Designing a minibinder for a Rhodobacterales DNA-binding protein

The site on this DNA-binding protein from Rhodobacterales poses a mixed chemical problem. Aromatic and aliphatic side chains line its helices, with arginine and lysine close by, so a binder must cover a greasy surface while accommodating charge at its edge. Our starting point is a three-helix minibinder of 67 residues.

Target sequence: MTAAATNLYLSVDQVALRYNVSKDSIWRWKRKGDFPAPVKLGGTTTRWRLADIEQWEVELACGFVASLSFEPDALMGR

Starting binder: SSKIAKVYKEIYKELRRYLKKKLGEDDAEMIDRLAEIMLPIFIKRFAKSPEAKKFFEKIVKKLEEKD

Here is the predicted structure of the unmutated complex.
Amino acid sequence: MTAAATNLYLSVDQVALRYNVSKDSIWRWKRKGDFPAPVKLGGTTTRWRLADIEQWEVELACGFVASLSFEPDALMGR
Amino acid sequence: SSKIAKVYKEIYKELRRYLKKKLGEDDAEMIDRLAEIMLPIFIKRFAKSPEAKKFFEKIVKKLEEKD
């Protein structure tokens, strides 16, 4: 409720707001397996761990850096 | 216009290309938002890597060839 109660767990609405997209987009990404898996709180309430979201963003950036040296279709006109 | 702004525009273009290929997502708004989130991570944590430095050099050379 308060800012001091840091949201360690994000609702689908909060995740959608983070990425400026619809909730349907978040569910689509989850179904495709390209997005962090959520957890069930109390057996019924779906949430995402903020730490998992942030780690996923870091891993994307790391993958981008790796892609800069491993372009699979690059011809070596060396 | 500023050369730094043109370099950042090129970085955003490559981030968006990477994200579309990696995630298979054509939603330009989400791709743009993810690129905005990733840019400071890339700059802060990875910009001094050999891969990033080579990438920056290619961008700068491309922009200079338009003169």

All structures and binding changes here come from computer prediction, not from experiment. Each round mutates the running best, at first the starting binder, and is compared with it. Target residues are marked as such, and all others are the binder's.

Round 1. Problem: Y18, in helix 1, lies against target G63, F64 and S67, while E64, in helix 3, has no lasting contact. What does Y18F/E64K do? Solution: The pair is predicted to be harmless but no improvement, so the starting binder stays. F18 keeps the same partners, and K64 remains off the interface. The ring, rather than its hydroxyl, probably does the work at position 18.

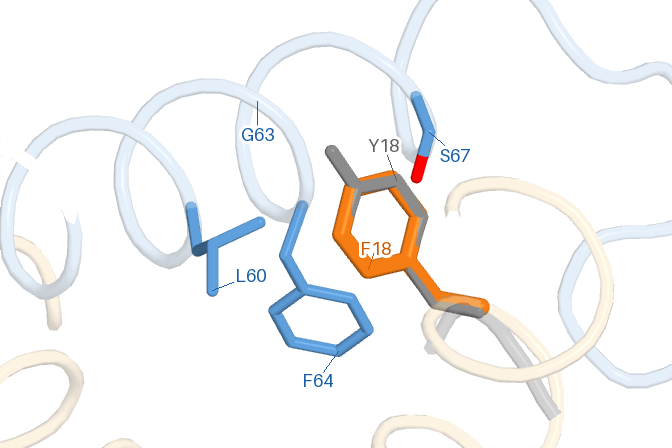
Y18F beside target L60, G63, F64 and S67, with the old side chain gray, the new one orange and target residues blue. Each close-up shows one of several predicted models, with close polar atoms joined by dashes; the description keeps to bonds found in a majority of the models.

Round 2. Problem: L19 touches target L60, and E51 touches target V65 and S69. R45 and A52 only graze target V58 and L68, respectively. How does L19F/R45K/E51Q/A52L fare? Solution: Predicted affinity falls, and the variant is dropped. F19, K45 and Q51 contact target L60, V58 and V65, respectively, but L52 finds no partner. Packing along helix 2 shifts, with M38 leaving target L60, which may reflect a poorer fit.

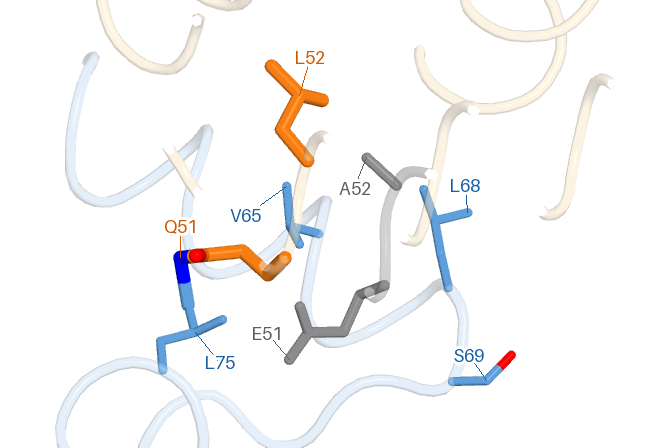
E51Q/A52L with target V65, L68, S69 and L75.

Round 3. Problem: In helix 2, L34 meets target Y19, W29 and W56, and I41 meets target E57, V58 and A61. With Y18 and E51 placed as before, what follows from Y18W/L34I/I41M/E51T? Solution: This is expected to be a weaker binder and is set aside. W18 adds target L60 and T51 hydrogen-bonds to target S69, but I34 loses target Y19 and M41 loses target A61. Side-chain shape may matter here as much as hydrophobicity.

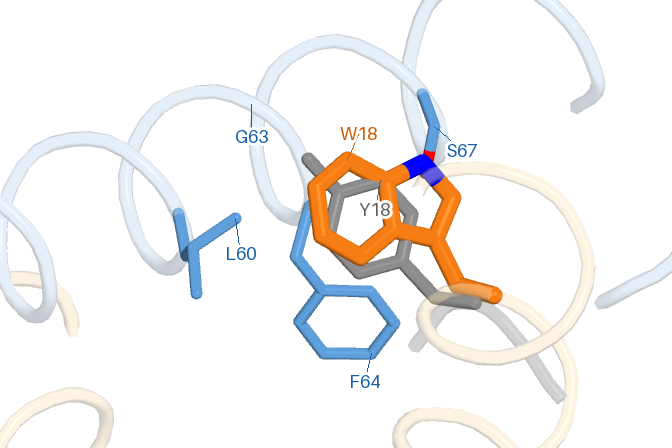
Y18W with target L60, G63, F64 and S67.

Round 4. Problem: D27, in the loop after helix 1, brushes target V21, S25 and R28. E51 rests on target V65 and S69. What is the effect of D27P/E51R? Solution: A predicted loss leaves the running best unchanged. P27 has no stable contact, R51 keeps only target S69, and L34 leaves target W29 and W56. Proline restricts the backbone and may reshape the loop, though its effect is not isolated.

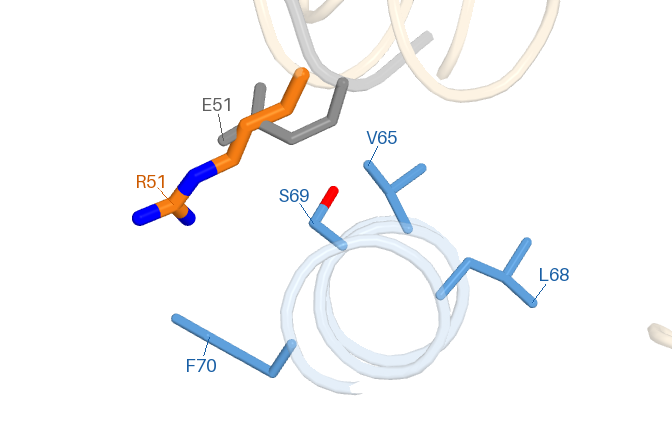
E51R with target V65, L68, S69 and F70.

Round 5. Problem: Loop residue E25 forms salt bridges with target R28 and K32, and both touches and hydrogen-bonds to target W29. R33, in helix 2, lies on target Y19 and hydrogen-bonds to the backbone of target R18. What comes of E25Q/R33S? Solution: Predicted affinity rises, and this becomes the running best. Q25 hydrogen-bonds to target K32, while S33 still touches target Y19 and now bonds to its backbone. A short polar residue may sit better than arginine near this basic region, but the mutations share the credit.

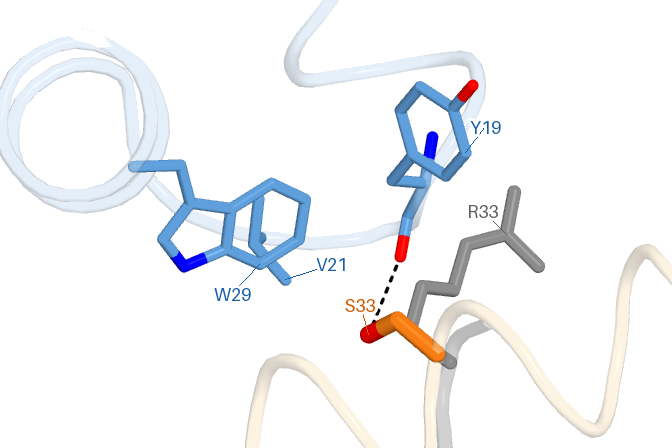
R33S with target Y19, V21 and W29, the earlier binder overlaid on the variant's pose.

Round 6. Problem: E14, in helix 1, now contacts target F64, A74 and L75, and A52 skims target L68. How does E14F/A52R compare? Solution: The pair is predicted to be harmful and is not kept. F14 retains only target F64, and R52 engages nothing consistently. A rigid ring may be less able than glutamate to reach the target's tail.

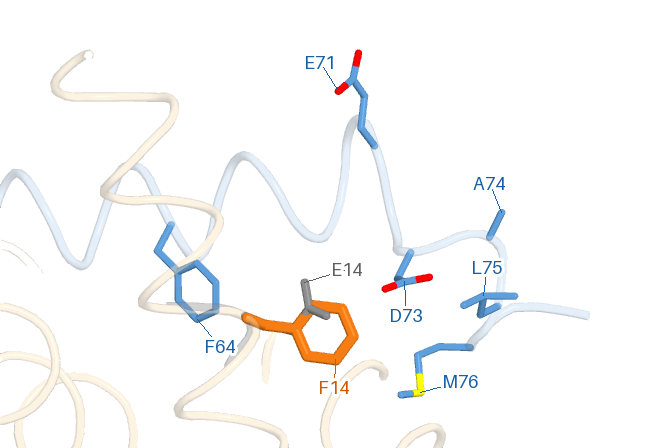
E14F with target F64, A74, L75 and neighboring residues.

Round 7. Problem: R17 hydrogen-bonds to the backbone of target A74, and R45 touches target V58. In helix 3, F55 covers target F64, L68 and L75, and K58 also meets target L75. What does R17M/R45Q/F55I/K58W do? Solution: The predicted loss is large, and the variant is discarded. M17 loses the hydrogen bond and Q45 makes only glancing contact. W58 adds target P72, while I55 sits on target V65 and L68, away from target F64. Losing aromatic packing there is one plausible cost.

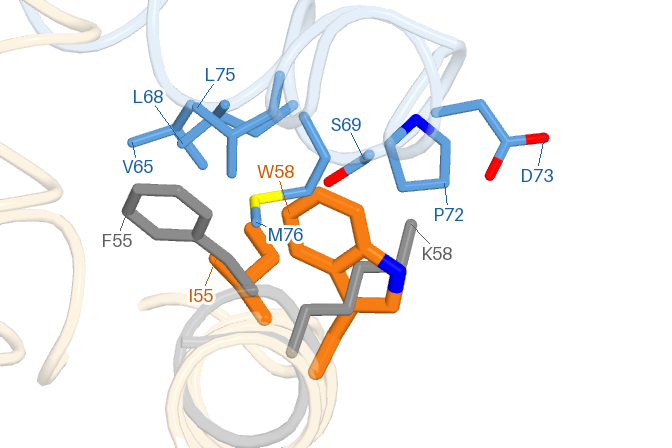
F55I/K58W with target V65, L68, P72, L75 and their neighbors.

Round 8. Problem: L19 rests on target L60, and M30, early in helix 2, on target W29 and D34. What happens with L19W/M30I? Solution: This is expected to be a far weaker binder, so the running best stands. The variant cannot be placed reliably on the target, leaving no new contacts to interpret. Tryptophan may be too bulky, or branched isoleucine unable to follow methionine's flexible path.

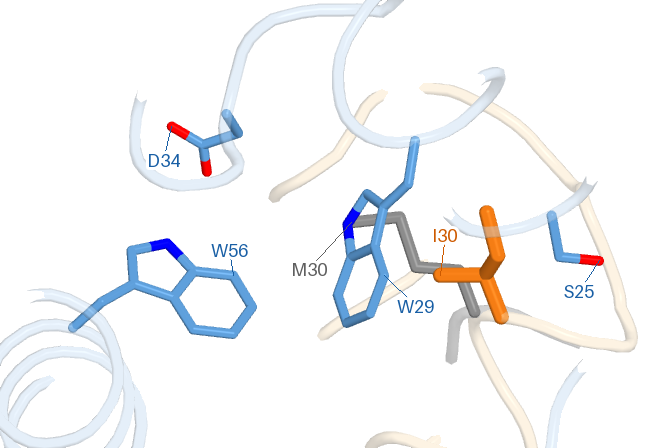
M30I with target S25, W29, D34 and W56.

Round 9. Problem: E14 lies on target F64, A74 and L75, and L34 on target Y19, W56 and L60. F46 covers target A61, C62 and V65, while K62 grazes target L75. How does E14D/L34M/F46W/K62A fare? Solution: Predicted affinity falls sharply, and nothing is kept. The binder shifts: D14 holds only target F64, M34 trades target L60 for W29, W46 moves to target V65 and L68, and A62 has no partner. The larger ring may fit poorly over the small target residues A61 and C62.

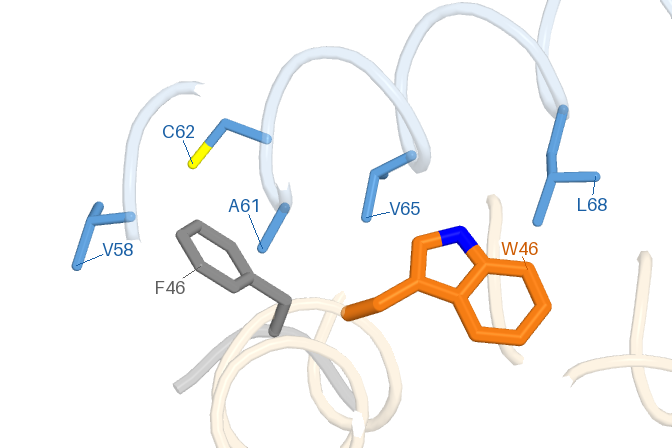
F46W with target V58, A61, C62, V65 and L68.

Round 10. Problem: Y18 lies over target G63, F64 and S67, R45 on target V58, F46 on target A61, C62 and V65, and E51 on target V65. What follows from Y18R/R45L/F46Y/E51R? Solution: The set is predicted to be very harmful and is dropped. R18 keeps target F64 and hydrogen-bonds to target S67 but leaves target G63. R51 moves to target S69. L45 takes over the patch that Y46 abandons, suggesting that a hydroxyl is unwelcome on this nonpolar surface.

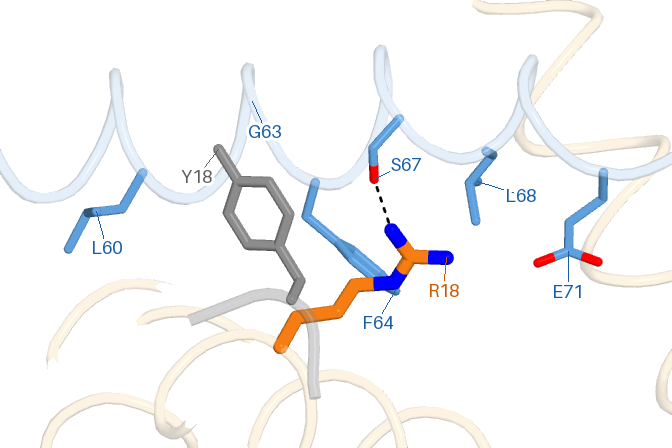
Y18R with target G63, F64, S67 and nearby residues.

Round 11. Problem: Y18 has the same partners, Q25 hydrogen-bonds to target K32, and A52 and K62 brush target L68 and L75, respectively. What is the result of Y18I/Q25E/A52V/K62W? Solution: A large predicted loss rules it out. V52 reaches target V65 and W62 reaches target M76, but E25 has no lasting contact, I18 keeps only target F64, and F55 slips off that residue. A flat ring probably covers the surface at target G63 better than a branched chain does.

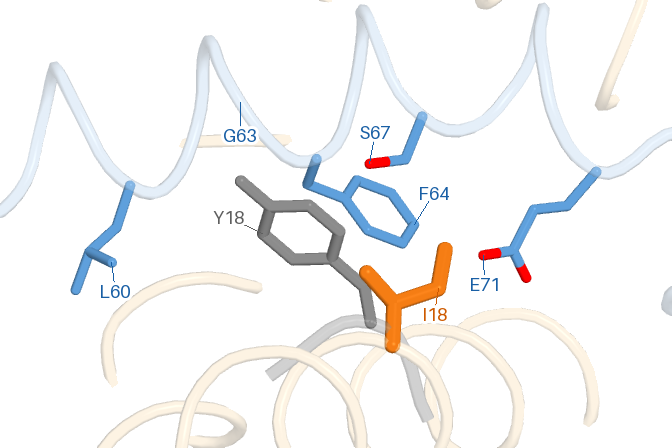
Y18I with target L60, G63, F64, S67 and E71.

Round 12. Problem: D27 now forms salt bridges with target R28 and K32. E14 touches target F64, A74 and L75, K22 skims target L60, and K62 skims target L75. What does the fairly conservative E14D/K22R/D27E/K62Q do? Solution: Predicted affinity falls, so the running best remains. R22 settles on target L60, and E27 keeps target R28 but exchanges target K32 for a hydrogen bond to target W29. D14 and Q62 lose the target's tail. Preserving charge apparently need not preserve the fit.

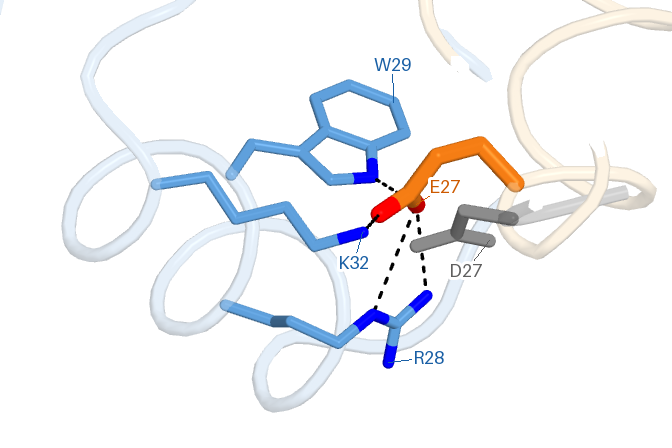
D27E with target R28, W29 and K32.

Round 13. Problem: F42, in helix 2, sits on target F64 and V65, and K58 on target L75. K22 and A52 lightly touch target L60 and L68, respectively. How does K22E/F42A/A52I/K58E compare? Solution: It is expected to be a weaker binder and is not carried forward. E22 remains marginal, I52 meets target V65, and E58 meets target M76. A42 hardly reaches the surface, so removing the ring probably leaves a gap.

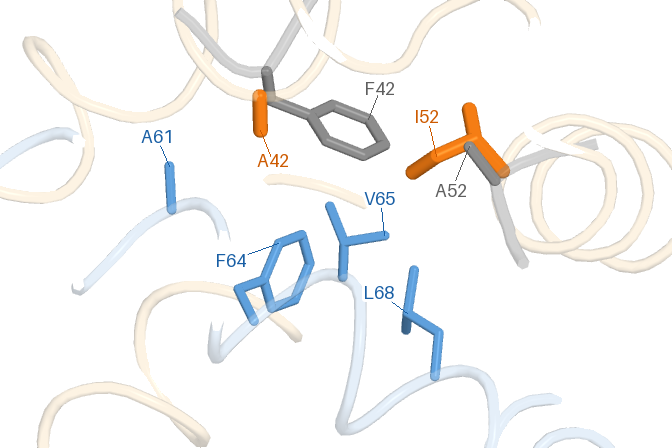
F42A/A52I with target A61, F64, V65 and L68.

Round 14. Problem: Y18 contacts target G63, F64 and S67, Q25 bonds to target K32, and E51 touches target V65. E29, in helix 2, touches target V21, hydrogen-bonds to target S25 and pairs with target R28. What comes of Y18F/Q25E/E29N/E51R? Solution: A predicted gain makes this the running best. F18 keeps the ring's contacts, and R51 spans target V65 and S69. N29 lies against target N20 and bonds to its backbone, while E25 pairs with target R28 and rests on target W29. Removing the charge at 29 may free that arginine for E25. Context seems important, since Q25E and E51R both appeared in earlier predicted losses.

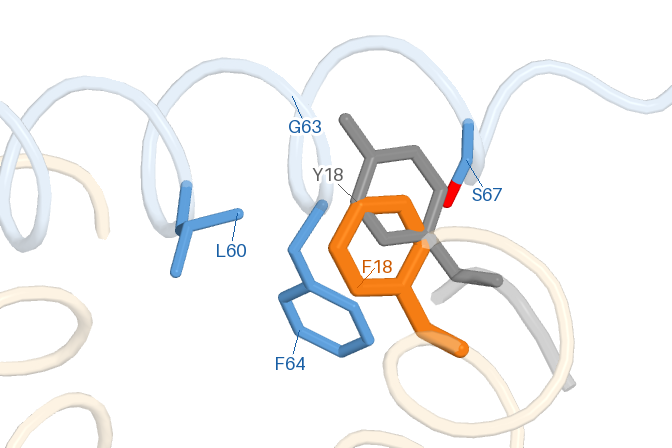
Y18F with target L60, G63, F64 and S67.

Round 15. Problem: R45 now only grazes target V58, and K58 lies on target F70. What does R45M/K58M do? Solution: The pair is predicted to be harmful and is dropped. M45 reaches target C62 and M58 keeps target F70, but F46 loses target A61 and R51 loses target V65. Extra hydrophobicity at the rim may disturb neighboring packing.

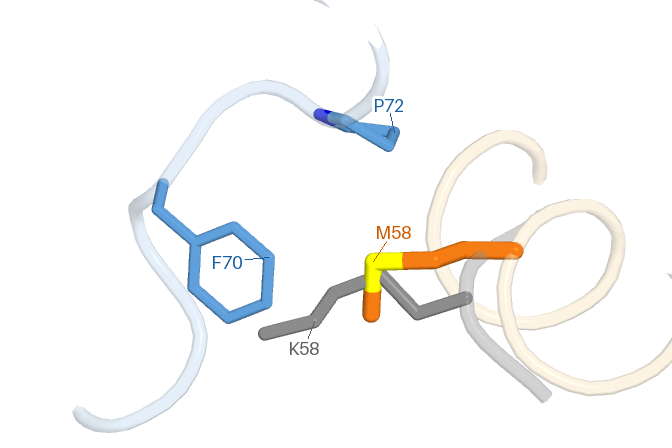
K58M with target F70 and P72.

Round 16. Problem: E25 engages target R28 and W29, and N29 bonds to target N20. M30 touches target Y19, V21 and W29, and M38 touches target L60 and A61. How does E25R/N29T/M30Y/M38R fare? Solution: Predicted affinity falls steeply, and the running best holds. No dependable binding arrangement emerges, so any explanation is tentative. R25 would face positive charge, Y30 might crowd its site, and R38 would bring charge onto a nonpolar patch.

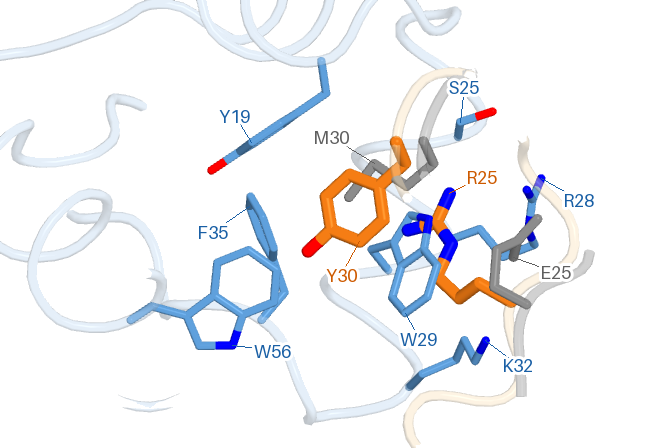
M30Y/E25R with target Y19, R28, W29, K32 and nearby residues, the variant overlaid on the earlier design's pose.

Round 17. Problem: In helix 3, A52 brushes target L68 and K54 has no regular partner. What is the effect of A52L/K54H? Solution: This is a predicted loss, and neither mutation is kept. Neither new side chain holds a contact, while L19 regains target L60 and F46 loses target A61. These small changes do not clearly explain the result.

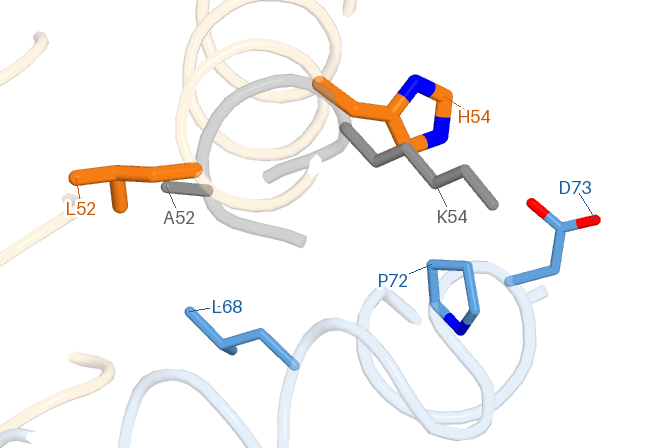
A52L/K54H with target L68, P72 and D73.

The best design overall comes from round 14. It carries Y18F/E29N/R33S/E51R, with position 25 back at its original glutamate. Its interface is modelled with confidence, and it is expected to be a stronger binder than the start.

Final binder: SSKIAKVYKEIYKELRRFLKKKLGEDDANMIDSLAEIMLPIFIKRFAKSPRAKKFFEKIVKKLEEKD

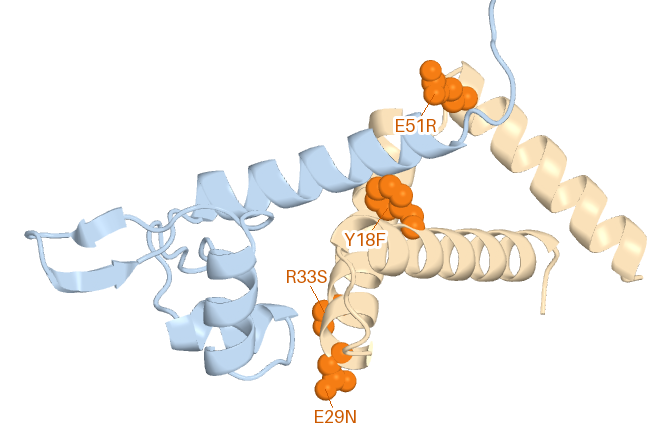
The final complex, with the target pale blue, the binder pale orange and side chains that differ from the start as orange spheres.

The predictions favor a closely fitted hydrophobic face along the target helix that carries L60, A61, F64, V65 and L68. Binder M38, I41, F42, F46 and F55 supply much of it, joined by L15 and a phenylalanine or tyrosine ring at 18, over target G63. Flexible M30 and aliphatic L34 and I37 cover the neighboring aromatic patch of target Y19, W29 and W56.

At the edge, the predictions favor short polar residues, N29 and S33, that hydrogen-bond to the backbone of target N20 and Y19. Depending on its neighbors, position 25 can use glutamate to pair with target R28 or glutamine to bond to target K32. Arginine at 51 suits the final combination without being a general improvement.

Predicted losses accompany replacing the phenylalanines at 42, 46 or 55, removing the ring at 18, enlarging L19 or A52, changing E14 or M30, and putting positive charge at 25 or 38. These mutations always came with others, so they are cautions rather than individually established causes.